# Side-chain swaps in a minibinder against a Paracoccus RNA-binding protein

Target, an RNA-binding protein from Paracoccus: MESVRLDVFLWAARFFKTRSLSRQMIESGRIRIDGQTVKPARAVRPGVVLSLRQGRNRRRIEVLALSDTRGPASIAQTLYRDLDPPQPIDPFGDDLD

Starting binder, 63 residues: MDFFNIDFENLSDAELAAIAARILKLRKEAKYGLGGYSKEEVAKIKELYYSFEYYLAEADAQQ

The two are predicted to dock like this:
Amino acid sequence: MESVRLDVFLWAARFFKTRSLSRQMIESGRIRIDGQTVKPARAVRPGVVLSLRQGRNRRRIEVLALSDTRGPASIAQTLYRDLDPPQPIDPFGDDLD
Amino acid sequence: MDFFNIDFENLSDAELAAIAARILKLRKEAKYGLGGYSKEEVAKIKELYYSFEYYLAEADAQQ
Repeated sequence: MESVRLDVFLWAARFFKTRSLSRQMIESGRIRIDGQTVKPARAVRPGVVLSLRQGRNRRRIEVLALSDTRGPASIAQTLYRDLDPPQPIDPFGDDLD
Repeated sequence: MDFFNIDFENLSDAELAAIAARILKLRKEAKYGLGGYSKEEVAKIKELYYSFEYYLAEADAQQ
């Protein structure tokens, strides 16, 4: 597997509970690559850096490995690493979209 | 309509995605002064948005 869809990756890595929610969050502009919004079908490879909001924090993560299935959390956590300490945000007032 | 009593955990996958889309649209409209919402309506949208974000954070923490 050389790449996986972004919406599948975020679901498989347990950032979003369902594939439909994953697609909706990407479409809303909450996920960025190189500062730009992306489509759910965007191909993701190891080494890609994602900027995303999760709850009250902004995160930057690096993709380490790929999966097209949603395994247990211990496996999901091996798919990526956080690049920074989580950055607190104001969920309503900060422009994250 | 009472948006403050949405039970996110009892929504189907499709319902959750649709409601998420609507909440995100409402937040954008209220934040940028679109849609003609009163101050009271903006406050309600803000509370709804915070409950949604709290739900997302809780769901992500489930292991």

The site combines a helical stretch of the target bearing Ser20, Leu21, Gln24 and Met25, basic residues including Arg30 and Arg53, and an acidic tail containing Pro91 and Phe92. The binder's first helix runs along the helical stretch to the tail, while its second meets the two arginines, Met25, Gln54 and the tail.

All structures and outcomes described here are computed predictions, not laboratory measurements. Each variant is compared with the parent sequence, meaning the best design up to that point.

## p.Ala30Gly

With p.Ala30Gly, predicted affinity is lower. Ala30, in the binder's first helix, only grazes target Phe92, and the glycine variant cannot be placed reliably on the target. Little direct contact is at stake, so the cost may come from glycine's tendency to loosen helices.

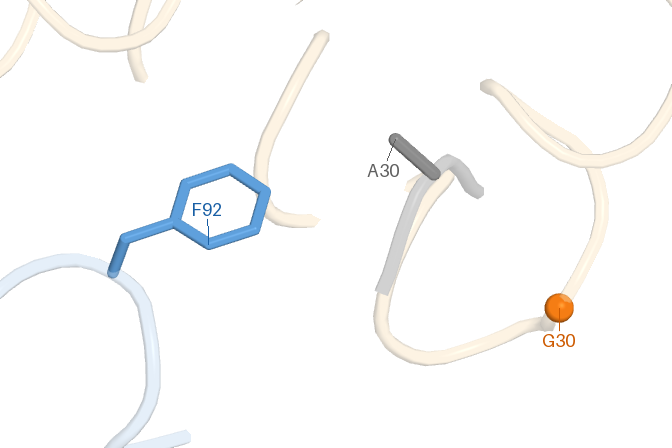
The p.Ala30Gly variant is laid onto the parent's pose near target Phe92, with the old side chain gray, the new residue orange and the target blue. Dashes in these pictures mark polar contacts in a single prediction; only those that persist from model to model count as bonds in the text.

## p.Arg27Lys

The swap p.Arg27Lys leaves predicted binding essentially unchanged. In the first helix, binder Arg27 hydrogen-bonds to the backbone of target Phe92 and Asp94. Lysine bonds to the Pro91 backbone instead and approaches the target's like-charged Arg53, but preserves the packing against Phe92 and the salt bridge to Asp97, which may be enough.

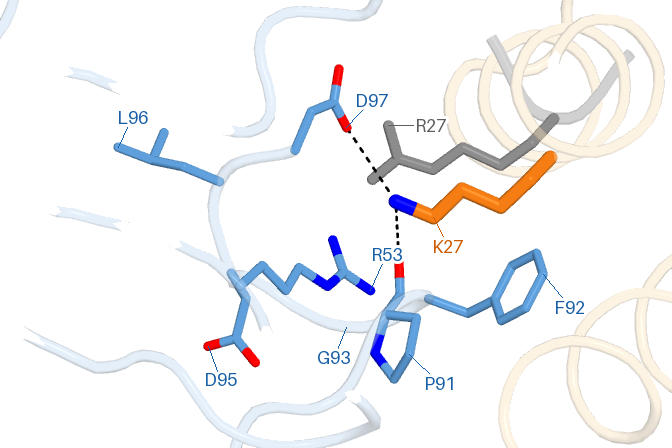
The p.Arg27Lys swap is shown with target Arg53, Pro91, Phe92 and Asp97.

## p.Leu56Val

The calculation has no clear preference for p.Leu56Val over the parent sequence. Leu56, in the binder's second helix, makes only marginal contact with target Leu21, Met25 and Arg30, whereas valine rests against Phe16. Binder Tyr49 loses its hydrogen bond to the target's Pro91 backbone, possibly offsetting that gain.

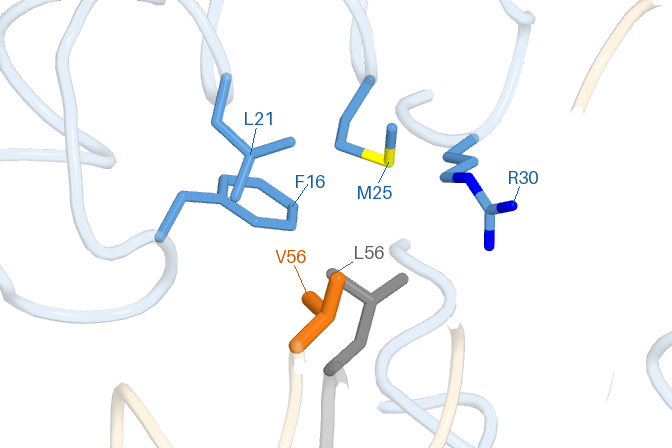
Target Phe16, Leu21, Met25 and Arg30 are drawn around p.Leu56Val.

## p.Ala20Arg

The p.Ala20Arg variant is predicted to bind more weakly. Binder Ala20 lightly touches target Leu21 and Gln24 from the first helix, and arginine yields no dependable model of the complex. A long, charged side chain may not fit between the facing helices.

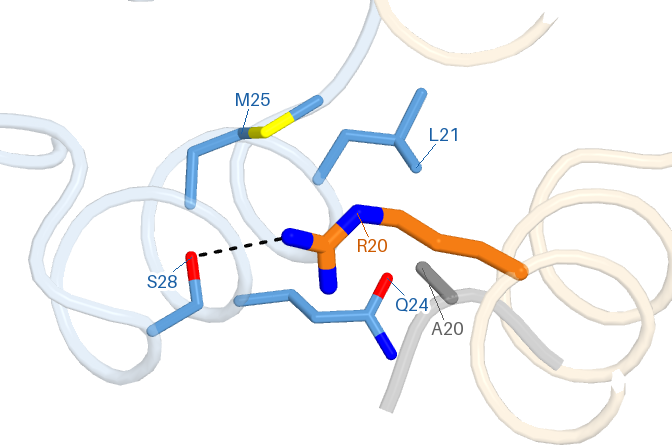
The p.Ala20Arg swap appears beside target Leu21, Gln24, Met25 and Ser28.

## p.Asp13Phe

Predicted binding is reduced by p.Asp13Phe. Early in the first helix, binder Asp13 hydrogen-bonds to target Thr18 and Ser20. A phenyl ring cannot make those bonds, a plausible cause, although the variant's placement is too uncertain to show its contacts.

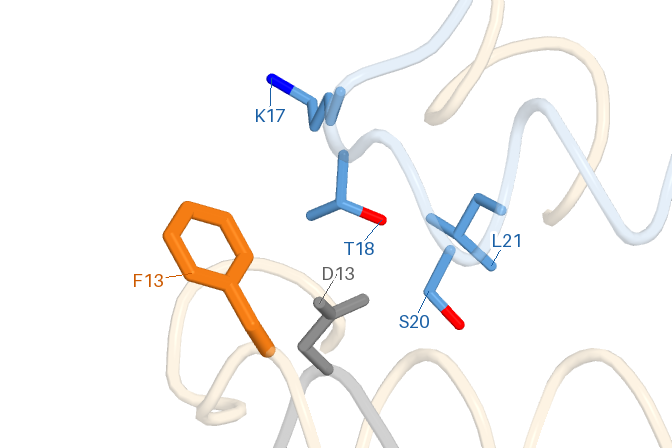
Target Lys17, Thr18, Ser20 and Leu21 frame p.Asp13Phe.

## p.Tyr50Ile

After p.Tyr50Ile, predicted affinity is about the same. Tyr50, in the binder's second helix, hydrogen-bonds to target Asp90 and lies against Pro91 and Phe92; isoleucine scarcely reaches Pro91. Binder Arg27 and Asp60 also lose hydrogen bonds, so these interactions appear dispensable here.

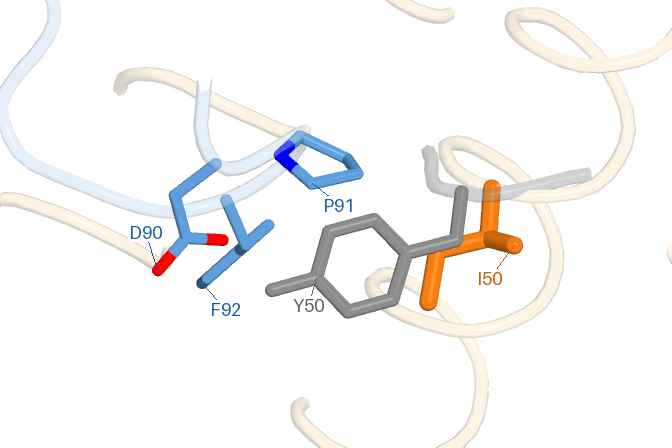
The p.Tyr50Ile swap is drawn with target Asp90, Pro91 and Phe92.

## p.Ala17Asp

With p.Ala17Asp, predicted affinity is higher, and the variant becomes the parent sequence. In the first helix, binder Ala17 simply rests against target Ser20. Aspartate keeps that contact, hydrogen-bonds to Thr18 and bonds through its own backbone to Gln24.

The neighbors adjust: binder Asp13 trades its hydrogen bonds for a salt bridge with target Lys17, binder Leu16 packs against the same lysine, and binder Ala21 exchanges packing for a backbone hydrogen bond to target Gln24. An acceptor at position 17 seems to suit this polar patch.

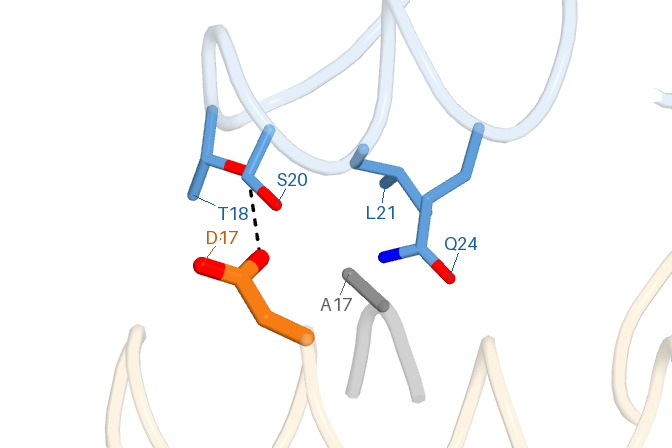
Target Thr18, Ser20, Leu21 and Gln24 are shown around p.Ala17Asp.

## p.Arg27Lys on the Asp17 background

In this setting, p.Arg27Lys is predicted to bind about as well as the parent sequence, which retains arginine. Lysine gives up hydrogen bonds to the backbone of target Pro91 and Phe92 but gains a salt bridge with Asp97. Both side chains lie against Phe92, suggesting that either long cation serves.

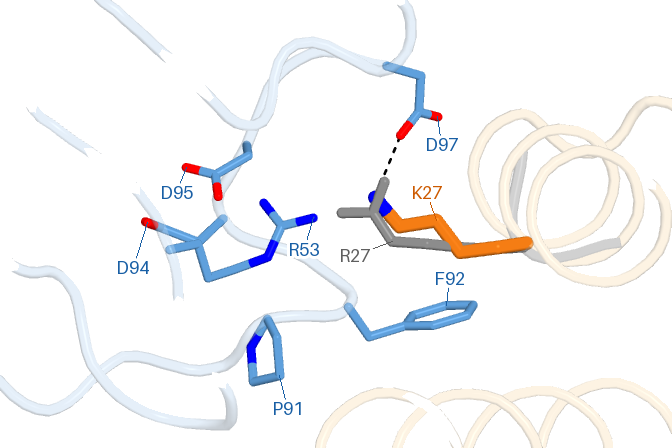
The p.Arg27Lys swap appears with target Arg53, Pro91, Phe92 and Asp97.

## p.Ala20Leu

The calculation strongly disfavors p.Ala20Leu. Where the binder's alanine just reaches target Leu21 and Gln24, leucine leaves the binding mode unresolved. Since both a charged and a hydrophobic replacement are disfavored, size is the likely shared problem.

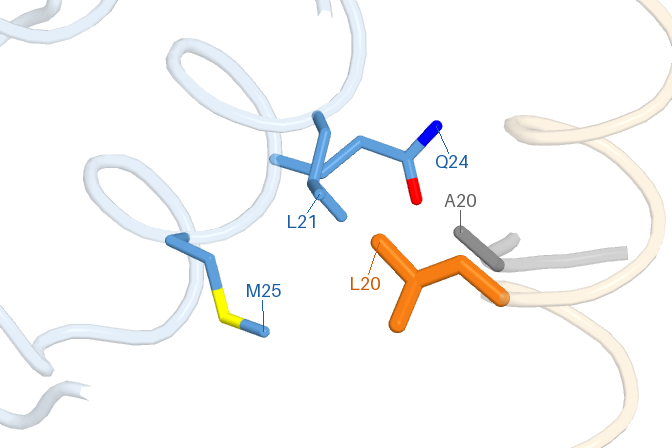
Target Leu21, Gln24 and Met25 are drawn beside p.Ala20Leu.

## p.Glu53Gly

Predicted affinity is much lower with p.Glu53Gly. From the second helix, binder Glu53 forms a salt bridge with target Arg30, hydrogen-bonds to the Gly55 backbone and contacts Pro91. The variant has no trustworthy docked arrangement. Glycine probably removes a polar anchor and destabilizes the helix too, effects this swap cannot separate.

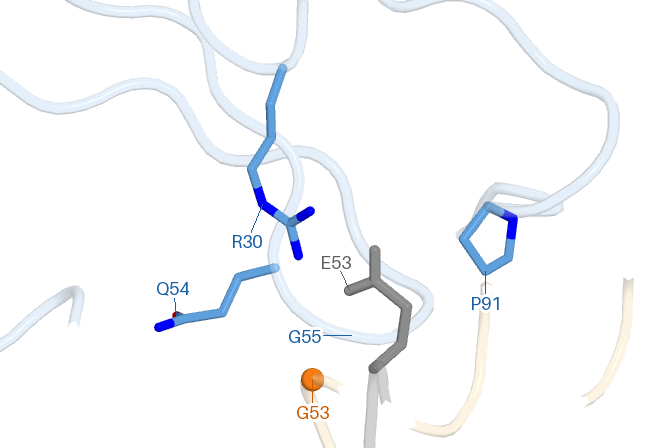
The p.Glu53Gly variant is laid onto the parent's pose beside target Arg30, Gln54, Gly55 and Pro91.

## p.Gln63Ser

Predicted binding is effectively unchanged by p.Gln63Ser. The binder's terminal glutamine hydrogen-bonds to target Arg70, while the shorter serine merely brushes Arg14 and Ala73. A bond made by a mobile chain end may contribute little.

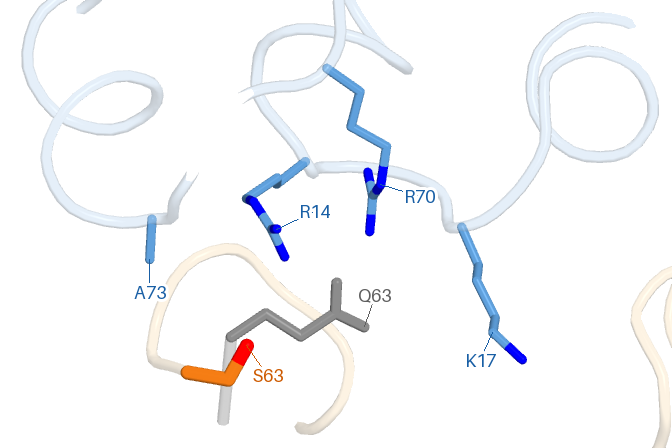
Target Arg14, Lys17, Arg70 and Ala73 accompany p.Gln63Ser.

## p.Tyr49Ser

The p.Tyr49Ser variant is predicted to bind worse. In the second helix, binder Tyr49 lies against target Pro91 and Phe92, whereas serine only skims Arg30. Binder Arg27 also loses its hold on those tail residues, suggesting that the ring helps position the tail for its neighbors.

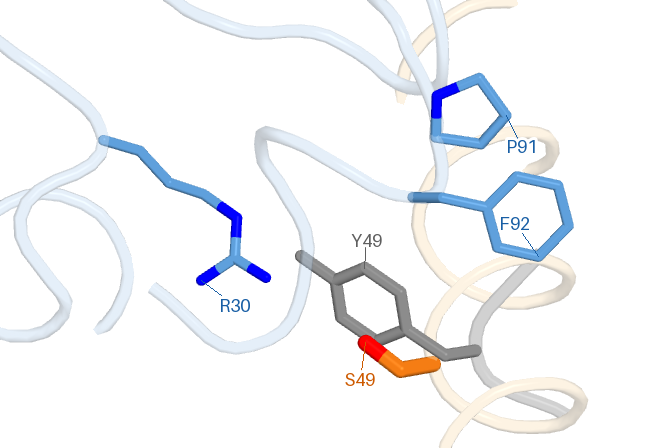
The p.Tyr49Ser swap is shown with target Arg30, Pro91 and Phe92.

## p.Asp17Asn

With p.Asp17Asn, predicted affinity holds roughly steady, and the parent sequence keeps aspartate. Asparagine preserves the hydrogen bond to target Thr18, the Ser20 contact and the backbone bond to Gln24. Hydrogen bonding therefore seems more important here than negative charge.

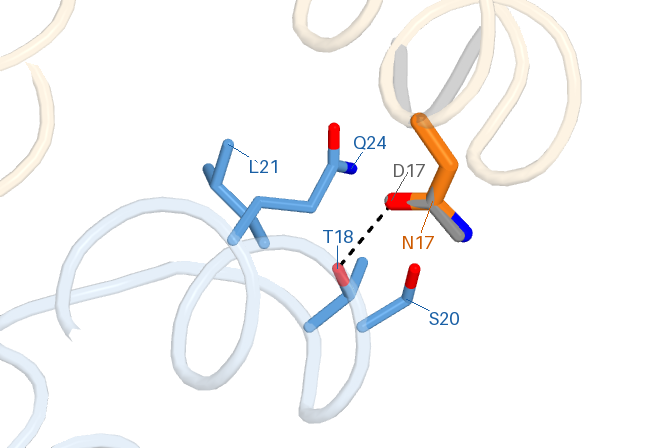
Target Thr18, Ser20, Leu21 and Gln24 frame p.Asp17Asn.

## p.Asp17Tyr

Predicted binding is reduced with p.Asp17Tyr. Tyrosine contacts target Ser20 and Gln24 but lacks the hydrogen bond to Thr18, and binder Asp13 and Leu16 let go of target Lys17. Taken with alanine and asparagine, this points to a preference for a compact acceptor able to reach the threonine.

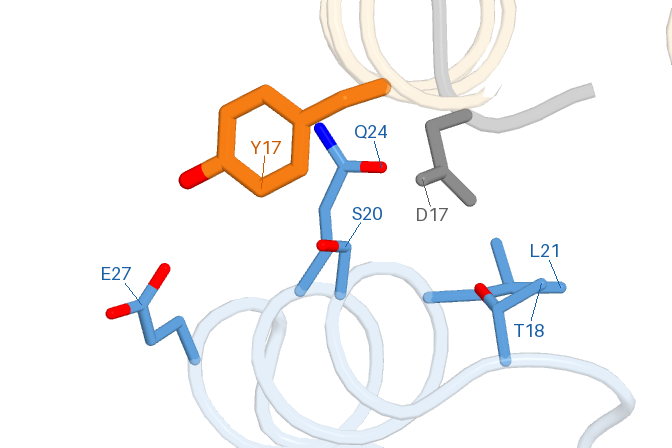
The p.Asp17Tyr swap appears beside target Thr18, Ser20, Leu21, Gln24 and Glu27.

## p.Lys31Arg

The swap p.Lys31Arg makes little difference to predicted affinity. Late in the first helix, binder Lys31 rests against target Gly93, while arginine hydrogen-bonds to the backbone of Phe92 and Gly93. Bonds to a presumably flexible tail may barely repay the cost of ordering it.

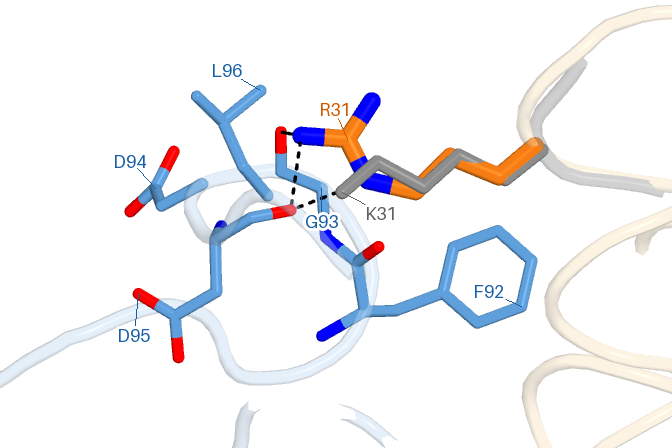
Target residues Phe92 through Leu96 are drawn alongside p.Lys31Arg.

## p.Ala59Tyr

The p.Ala59Tyr variant is predicted to bind more tightly and is carried forward. Ala59, in the binder's second helix, has no persistent target contact. Tyrosine packs against target Lys17 and hydrogen-bonds to Arg70, so its reach and polar tip plausibly engage surface that alanine cannot. Next door, binder Asp60 loses contact with target Phe15 and gains a salt bridge to target Arg59.

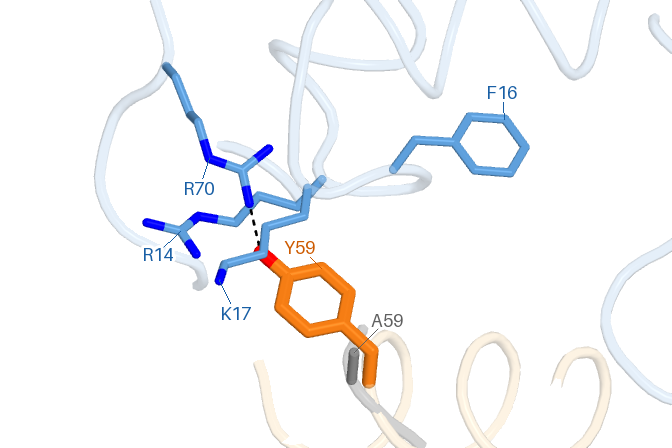
The p.Ala59Tyr swap is shown with target Arg14, Phe16, Lys17 and Arg70.

## p.Asp60Ala

Predicted binding is greatly improved by p.Asp60Ala, which joins the parent sequence. At this second-helix position, both binder residues lie against target Gln54, but alanine forfeits the salt bridge to target Arg59. The contacts do not explain the gain. Alanine may help by favoring the helix, or by avoiding the cost of stripping water from a carboxylate.

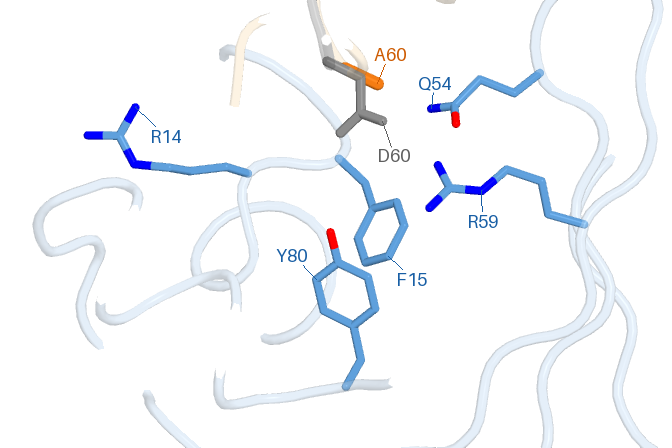
Target Arg14, Phe15, Gln54, Arg59 and Tyr80 surround p.Asp60Ala.

## p.Asn10Lys

The calculation neither favors nor disfavors p.Asn10Lys, and it is not retained. Neither residue at this binder loop position makes lasting contact with the target. Binder Arg27 loses its salt bridge to target Asp97 without evident cost.

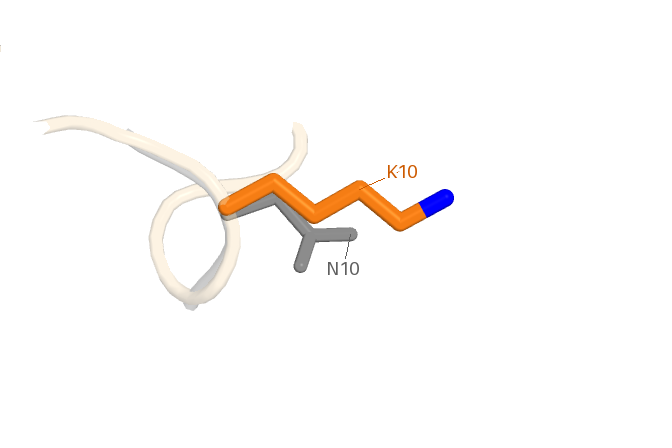
The p.Asn10Lys swap is shown with no target residue close enough to draw.

## p.Ala14Lys

Predicted affinity stays about level with p.Ala14Lys, so the parent sequence stands. Although position 14 lies in the binder's first helix, neither alanine nor lysine steadily engages the target, which probably explains the tolerance.

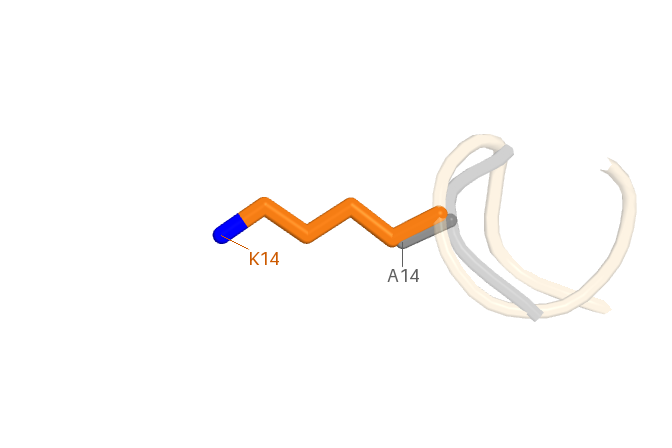
The p.Ala14Lys swap appears without any target residue in drawing range.

## The resulting design and what the target asks of a binder

The best design overall is p.Ala17Asp + p.Ala59Tyr + p.Asp60Ala. It is predicted to bind far better than the starting binder, and its interface is modelled with confidence.

Final binder: MDFFNIDFENLSDAELDAIAARILKLRKEAKYGLGGYSKEEVAKIKELYYSFEYYLAEYAAQQ

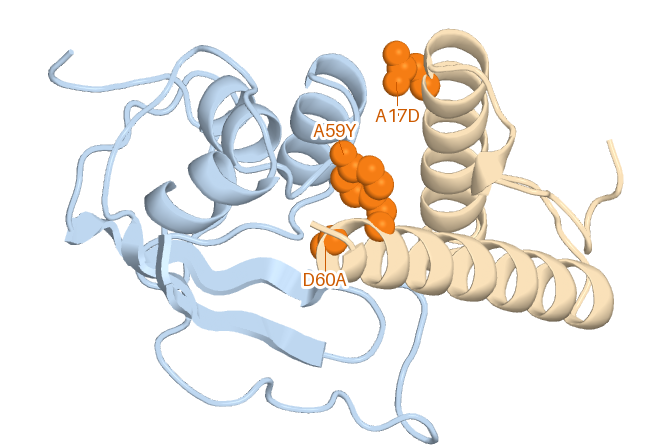
The whole final complex shows the target in pale blue and the binder in pale orange, with binder Asp17, Tyr59 and Ala60 as orange spheres.

Along the binder's first helix, the predictions favor compact polar residues facing target Lys17, Thr18 and Ser20: aspartate at 13, and aspartate or asparagine at 17. They favor alanine at 20 and 30. Binder Leu16, Leu24 and Phe52 cover target Leu21 and Met25 in the model, though no swap tests them.

In the second helix, they favor glutamate at 53 opposite target Arg30, tyrosine at 59 reaching target Phe15, Phe16, Lys17 and Arg70, and alanine at 60 against target Gln54. The target's tail is well served by binder Tyr49 and a long cation at 27. In the final model both lie against target Leu96 instead of Phe92, so the tail's exact arrangement deserves caution.

The calculations argue against bulk at binder position 20, the tested aromatics at 13 and 17, glycine at 30 or 53, and shrinking Tyr49 to serine. They also disfavor aspartate at 60, even when it forms a salt bridge.